Scientist: The target is a stress-response A/B barrel domain-containing protein from Eubacteriales. Its site is mostly helical, and the binder is a nanobody, with both chains numbered sequentially.

Target: MQHCILVKWTPDAGDKDALAKEAEAIFAQAVADGVATALTIRRNVINRPNRYDLLIELTMAPDMLPAYDASEPHHRWKETFGARIQQKAIFDYE

Starting nanobody: DVQLVESGGGLVQPGGSLRLSCAASESIIRRYMMAWYRQGPGEQRELVAVISRKGYIDYADSVKGRFTISRDNAKNMVYLLMSNLRPEDTAVYYCNRVRGEPWGQGTQVTVSS

Co-folded model of the target and the binder:
């Protein structure tokens, strides 16, 4: 399963390249902990309305969602970026 | 080779409570997220509850609100408190690190009238 997180930053969140690198470092720990088996990070490249800024994609088994929810990187993500996220969408696919 | 020893299973009536224990090595408990899994007759093993090294917890939807996972790092123990048990909770319960091998023998929980 691919667990996809689409993120739109608040206007005052800071440099989007730096934010993407920090997000990548956090989610790389989910792979290192064995919760996920792969990570892909993608940046939005078209600066128009109705776009998100960042796509985070984690490869994991569907039954690992509770382990992901309880994981250290998931909590660090929420604590570090929660106030800086304007919009978030979740999409899970096979 | 790491030893995991589950205990505390038994026969209990619907609505009853039971506390499972898992003895694990210090090297496992200090380094990994710990989990309880269960496997019913003819079913695949499913994740029931997880606890991170720092104590973050989550549960499968089927047991949320009824089961409580905890850990005691000083004693190298992980626990599963099961309350308001139902017949569908009947399974062999296993403790392990997340995505860990090998598995212990497990402990049988049977919920019947």
């Amino acid at each position: 399963m691919q667990h996809c997180i689409l993120v739109k930053w608040t206007p005052d969140a800071g440099d989007k390249d730096a934010l993407a690198k920090e997000a990548e470092a956090i989610f790389a720990q989910a792979v290192a902990d064995g919760v996920a088996t792969a990570l892909t990070i993608r940046r939005n490249v078209i600066n128009r309305p109705n776009r998100y800024d960042l796509l985070i994609e984690l490869t994991m088994a569907p039954d690992m969602l509770p382990a992901y929810d309880a994981s250290e990187p998931h909590h660090r993500w929420k604590e570090t970026f929660g106030a800086r996220i304007q919009q978030k969408a979740i999409f899970d696919y096979e | 080779d790491v030893q995991l020893v589950e205990s505390g299973g038994g026969l209990v009536q619907p609505g009853g409570s039971l506390r499972l224990s898992c003895a694990a090595s210090e090297s496992i408990i200090r380094r990994y997220m710990m989990a309880w899994y269960r496997q019913g007759p003819g079913e695949q093993r499913e994740l029931v509850a997880v606890i991170s090294r720092k104590g973050y917890i989550d549960y499968a939807d089927s047991v949320k609100g009824r089961f409580t996972i905890s850990r005691d790092n000083a004693k190298n123990m992980v626990y599963l408190l099961m309350s308001n048990l139902r017949p569908e909770d009947t399974a062999v319960y296993y403790c392990n690190r997340v995505r860990g091998e090998p598995w212990g023998q497990g402990t049988q929980v049977t919920v019947s009238s």

Colleague: The structures and binding changes are all computed, not measured. Each candidate is built on the baseline, the best design so far, and compared with it.

Scientist: What is the expected effect of valine in place of Ser52 and proline in place of Lys54, in the binder's CDR2 loop?

Colleague: Weaker predicted binding, so both are dropped. Ser52 and the Lys54 backbone hydrogen-bond to target Glu72. Valine has no hydroxyl and proline no backbone NH, which may explain why the candidate finds no reliable pose.

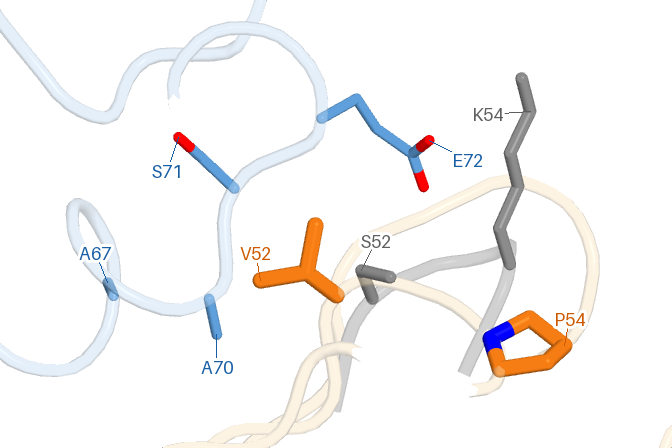
Val52 and Pro54 overlaid on the earlier pose near target Glu72, with old side chains gray, new ones orange and target residues blue. Throughout, dashed lines are the polar contacts of just the one model drawn; the description keeps to bonds found in a majority of the models.

Scientist: Would isoleucine in place of Val50 and phenylalanine in place of Tyr59, both in CDR2, beat the baseline?

Colleague: Probably not; it is predicted to fall short. Val50 rests on target Ala67, while Tyr59 grazes target Pro66. Isoleucine might crowd the fit, but the candidate's placement is uncertain.

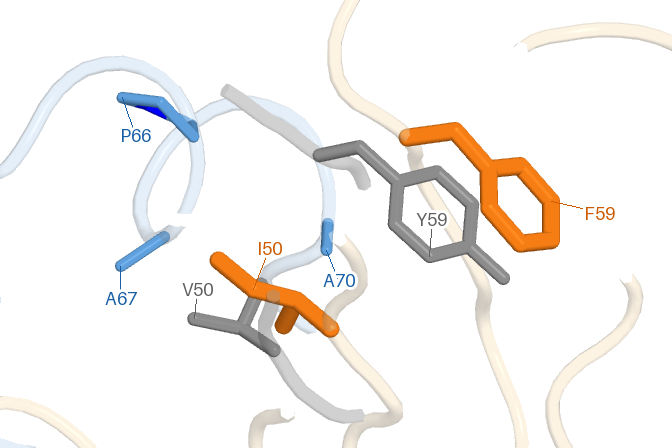
Ile50 and Phe59 with target Pro66, Ala67 and Ala70.

Scientist: Does alanine in place of Val50, with threonine in place of CDR2's Ile57, bind more tightly?

Colleague: Far more tightly, the model says, making this the baseline. Both positions keep their contacts, with target Ala67 and Ala70 respectively. Binder Arg53 gains a salt bridge to target Glu72 as Ser52 loses its hydrogen bond there, and framework Leu47 gains a backbone hydrogen bond to target Asp63. Smaller side chains may let the surfaces settle together.

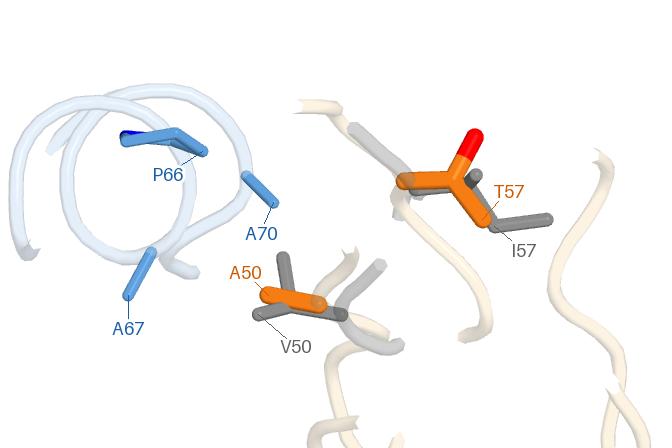
Ala50 and Thr57 with target Pro66, Ala67 and Ala70.

Scientist: Is binding more or less avid with threonine in place of CDR2's Tyr56?

Colleague: Much less avid, by prediction. The tyrosine lies against target Ala70, Glu72 and His75. Threonine is probably too short to span that patch, and no dependable pose emerges.

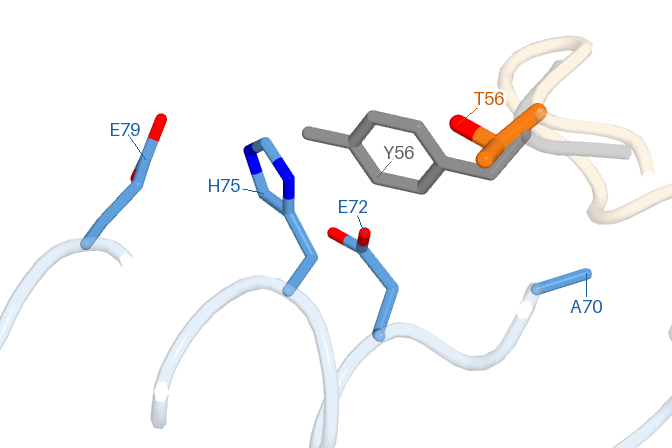
Thr56 with target Ala70, Glu72 and His75.

Scientist: Are arginine in place of Tyr56 and leucine in place of nearby Asp58 worth keeping?

Colleague: No, predicted binding falls sharply, with no convincing pose. The ring is gone, as is the aspartate that meets target Pro66 and Asp69, so their shares cannot be separated.

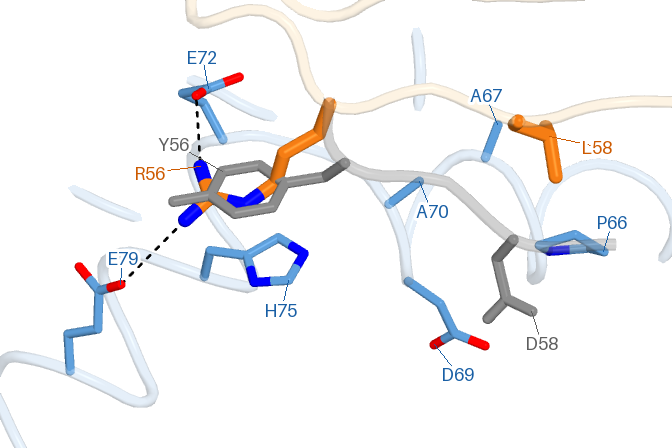
Arg56 and Leu58 with target Pro66, Asp69 and His75.

Scientist: Is isoleucine in place of Ser52, with asparagine in place of Asp58, an improvement or a regression?

Colleague: A large predicted regression. Asparagine removes a negative charge near target Asp69, which sounds helpful, but isoleucine may not fit where serine skims target Ala70 and Glu72. Without a trustworthy pose, that remains a guess.

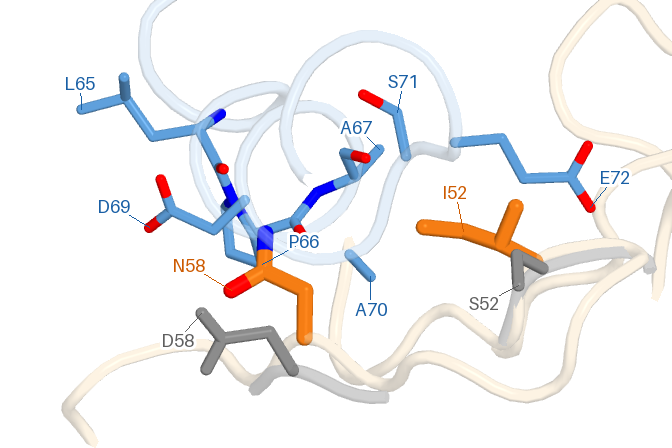
Ile52 and Asn58 overlaid on the earlier pose near target Asp69 and Glu72.

Scientist: What should phenylalanine in place of Tyr56 do?

Colleague: Little change is expected, so tyrosine stays. Phenylalanine covers the same three target residues, suggesting that the ring matters more than the hydroxyl.

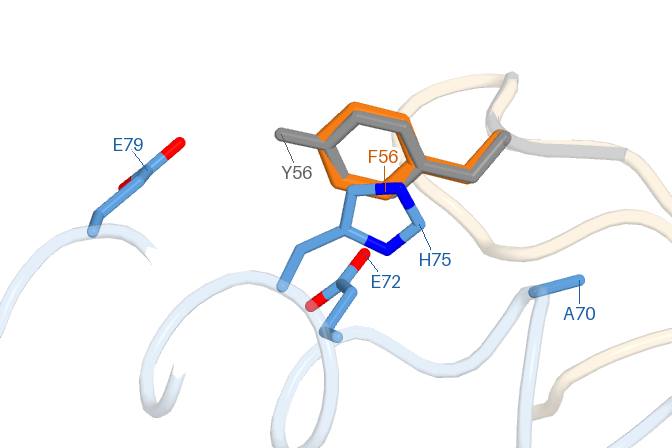
Phe56 with target Ala70, Glu72 and His75.

Scientist: Would tyrosine in place of Ser52 and arginine in place of Tyr56 beat the baseline?

Colleague: No, it is predicted to fall far short, and cannot be placed reliably. Arginine could in principle pair with target Glu72, but losing the ring at 56 or adding bulk at 52 may outweigh that.

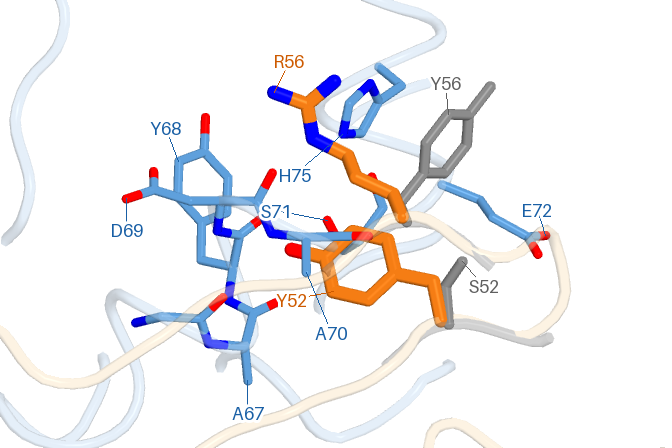
Tyr52 and Arg56 overlaid on the earlier pose near target Ala70, Glu72 and His75.

Scientist: Does serine in place of Thr57, with arginine in place of Tyr59, bind more tightly?

Colleague: Yes, in the model, and it becomes the baseline. The positions still only brush target Ala70 and Pro66, so contacts don't explain the gain. Added positive charge may suit this acidic site.

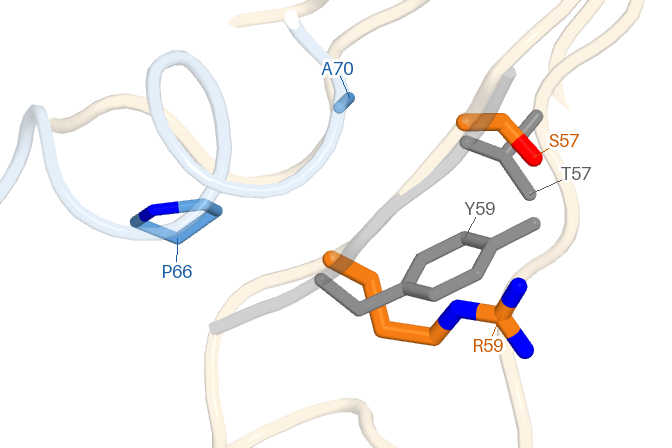
Ser57 and Arg59 with target Pro66 and Ala70.

Scientist: Is binding more or less avid with asparagine in place of Ser57 and glutamine in place of Asp58?

Colleague: Less avid, as computed. Glutamine still meets target Pro66 and Asp69, without the charge repulsion. However, binder Leu47 loses its hydrogen bond to target Asp63, and binder Val98 leaves target Met64, perhaps outweighing that relief.

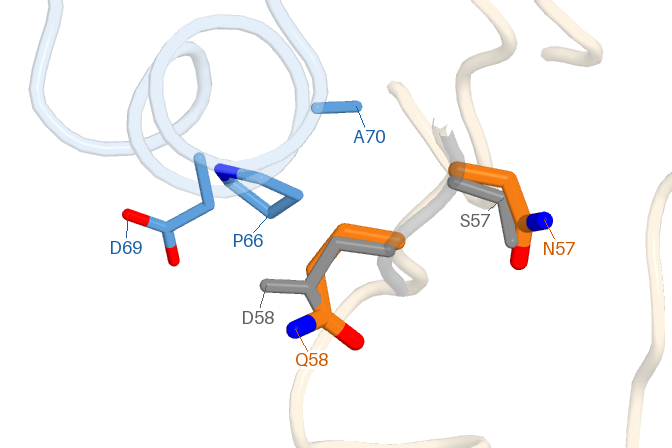
Asn57 and Gln58 with target Pro66, Asp69 and Ala70.

Scientist: Are histidine in place of CDR1's Met33 and valine in place of Arg59 worth adopting?

Colleague: No, predicted binding declines. Methionine touches target Ala67, Ala70 and Ser71; histidine trades both alanines for Glu72. Binder Arg53 gains a salt bridge to target Asp33, but the lost nonpolar packing, or the lost charge at 59, may cost more.

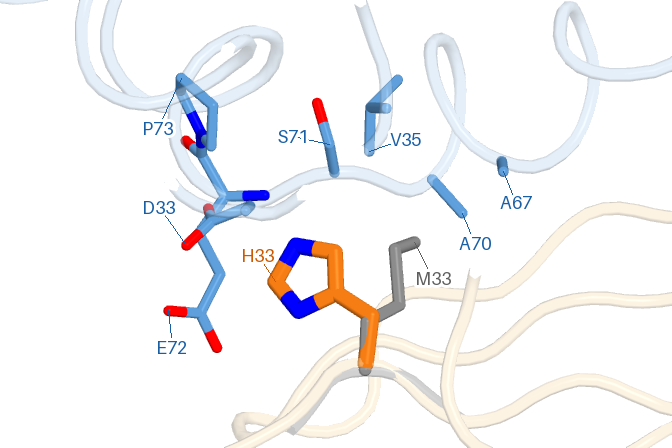
His33 with target Ala67, Ala70, Ser71 and Glu72.

Scientist: Is isoleucine in place of Ser57 an improvement or a regression?

Colleague: A predicted regression. Either residue only grazes target Ala70, so contacts offer no explanation. This peripheral position may prefer something small and polar.

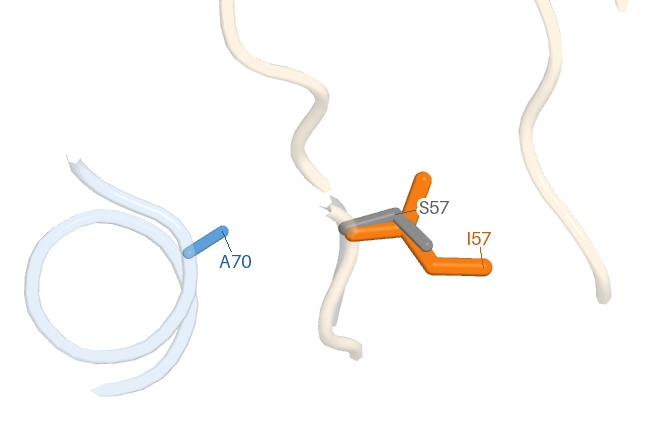
Ile57 with target Ala70.

Scientist: What is expected from phenylalanine in place of CDR1's Ile29 and lysine in place of CDR3's Arg99?

Colleague: About the same predicted binding, so neither is kept. Position 29 makes no lasting contact either way. Lysine stays against target Gly34 but loses arginine's hydrogen bond to its backbone, suggesting that bond adds little.

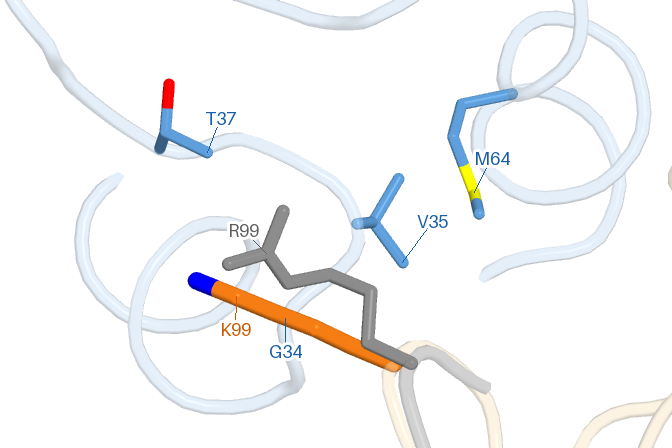
Lys99 with target Gly34 and Met64.

Scientist: Would histidine in place of Tyr56 and leucine in place of Arg59 beat the baseline?

Colleague: Probably not; modelled binding is weaker. The smaller ring reaches target Ala70 and His75 but not Glu72, which also loses its contact with binder Ser52 and its hydrogen bond to the Lys54 backbone. Removing the charge at 59 may contribute.

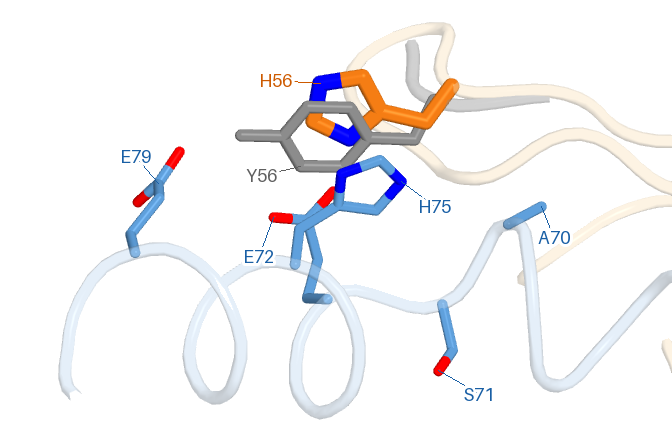
His56 with target Ala70, Glu72 and His75.

Scientist: Does tyrosine in place of Met33 bind more tightly?

Colleague: Yes, by prediction, and it becomes the baseline. Tyrosine gives up the two alanines but lies against target Asp33, Val35 and Ser71, hydrogen-bonding to Asp33 and the Glu72 backbone. Binder Ser52 regains its bond to Glu72 and Arg53 forms a salt bridge with Asp33, though binder Val98 leaves Val35. This richer polar network plausibly explains the gain.

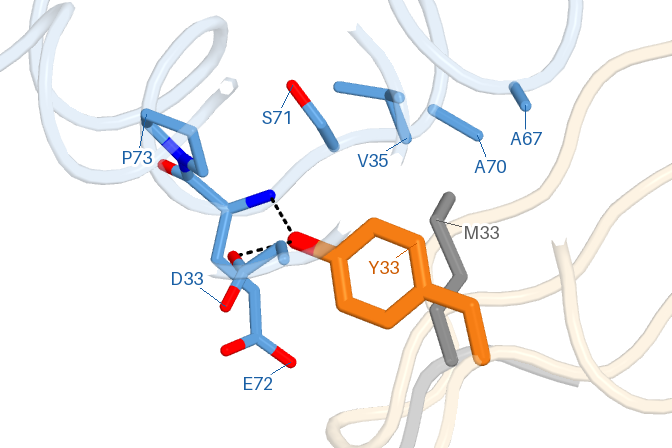
Binder Tyr33 with target Asp33, Val35, Ser71 and Glu72.

Scientist: Is binding more or less avid with asparagine in place of Tyr56?

Colleague: Less avid, in the model. Asparagine keeps target Ala70 and His75 but misses Glu72, as histidine does, so reach seems important.

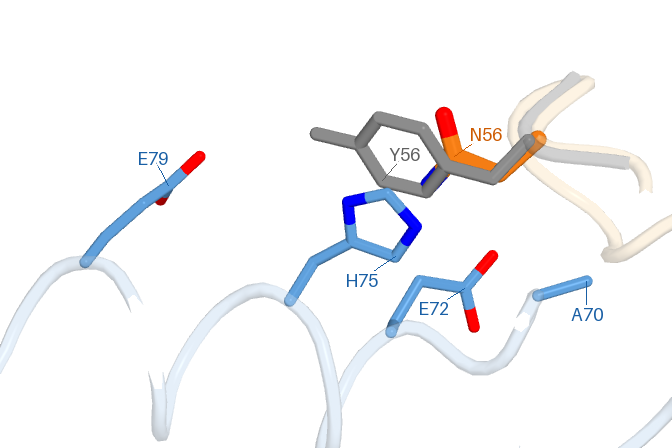
Asn56 with target Ala70, Glu72 and His75.

Scientist: Are isoleucine in place of Val98 and lysine in place of Arg99, both in CDR3, worth keeping?

Colleague: Not especially; predicted binding hardly moves, so the baseline stands. Isoleucine adds target Gly34 and Val35 to valine's Met64 contact, but lysine only skims the surface and binder Leu47 loses target Asp63. These changes may cancel.

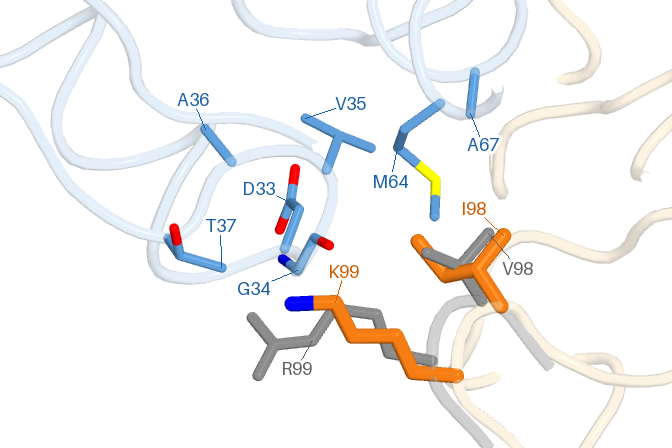
Ile98 and Lys99 with target Gly34, Val35 and Met64.

Scientist: Is tyrosine in place of Val98 an improvement or a regression?

Colleague: A large predicted regression. Tyrosine touches target Val35 and Ala67 as well as Met64, while binder Leu47 loses its packing against target Asp63. The contacts hardly explain so steep a drop, though the bulky ring may strain the fit.

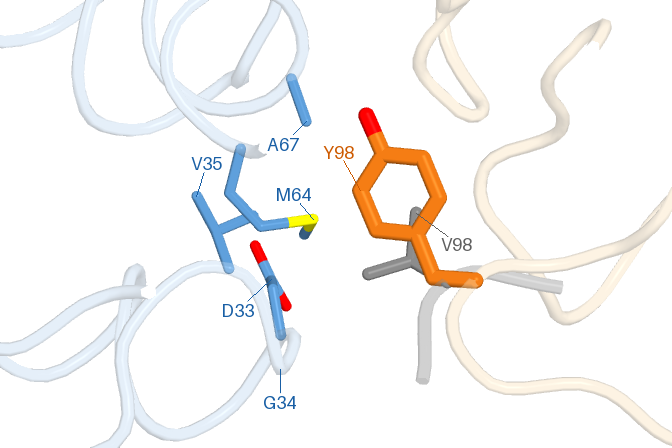
Tyr98 with target Val35, Met64 and Ala67.

Scientist: Which design comes out best?

Colleague: The one carrying Tyr33, Ala50, Ser57 and Arg59. It is predicted to bind far better than the start, with a confidently modelled interface.

Its sequence: DVQLVESGGGLVQPGGSLRLSCAASESIIRRYYMAWYRQGPGEQRELVAAISRKGYSDRADSVKGRFTISRDNAKNMVYLLMSNLRPEDTAVYYCNRVRGEPWGQGTQVTVSS

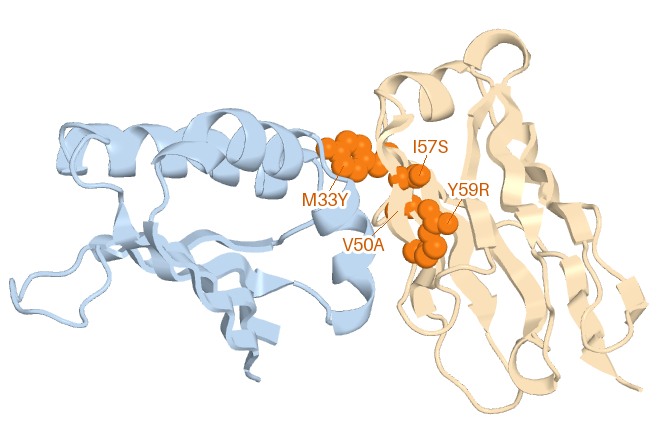
The final complex, with the target pale blue, the binder pale orange and the changed side chains as orange spheres.

Scientist: So what does this target want from a binder?

Colleague: The predictions favor polar partners for target Glu72 and Asp33. Binder Tyr33 and Arg53 engage both, while Ser52 and the Lys54 backbone hold Glu72. They also favor tyrosine or phenylalanine at binder position 56, lying across target Ala70, Glu72 and His75. Binder Leu47, Asp58 and Val98 complete the interface along target residues 63 to 70.

Serine is preferred to isoleucine at 57. Small Ala50 and positive Arg59 look useful too, though each arrives alongside another substitution. The predictions argue against smaller or nonaromatic residues at 56 and a bulky ring at 98. Enlarging Ser52 or replacing Asp58 also looks risky, although that evidence comes only from paired substitutions.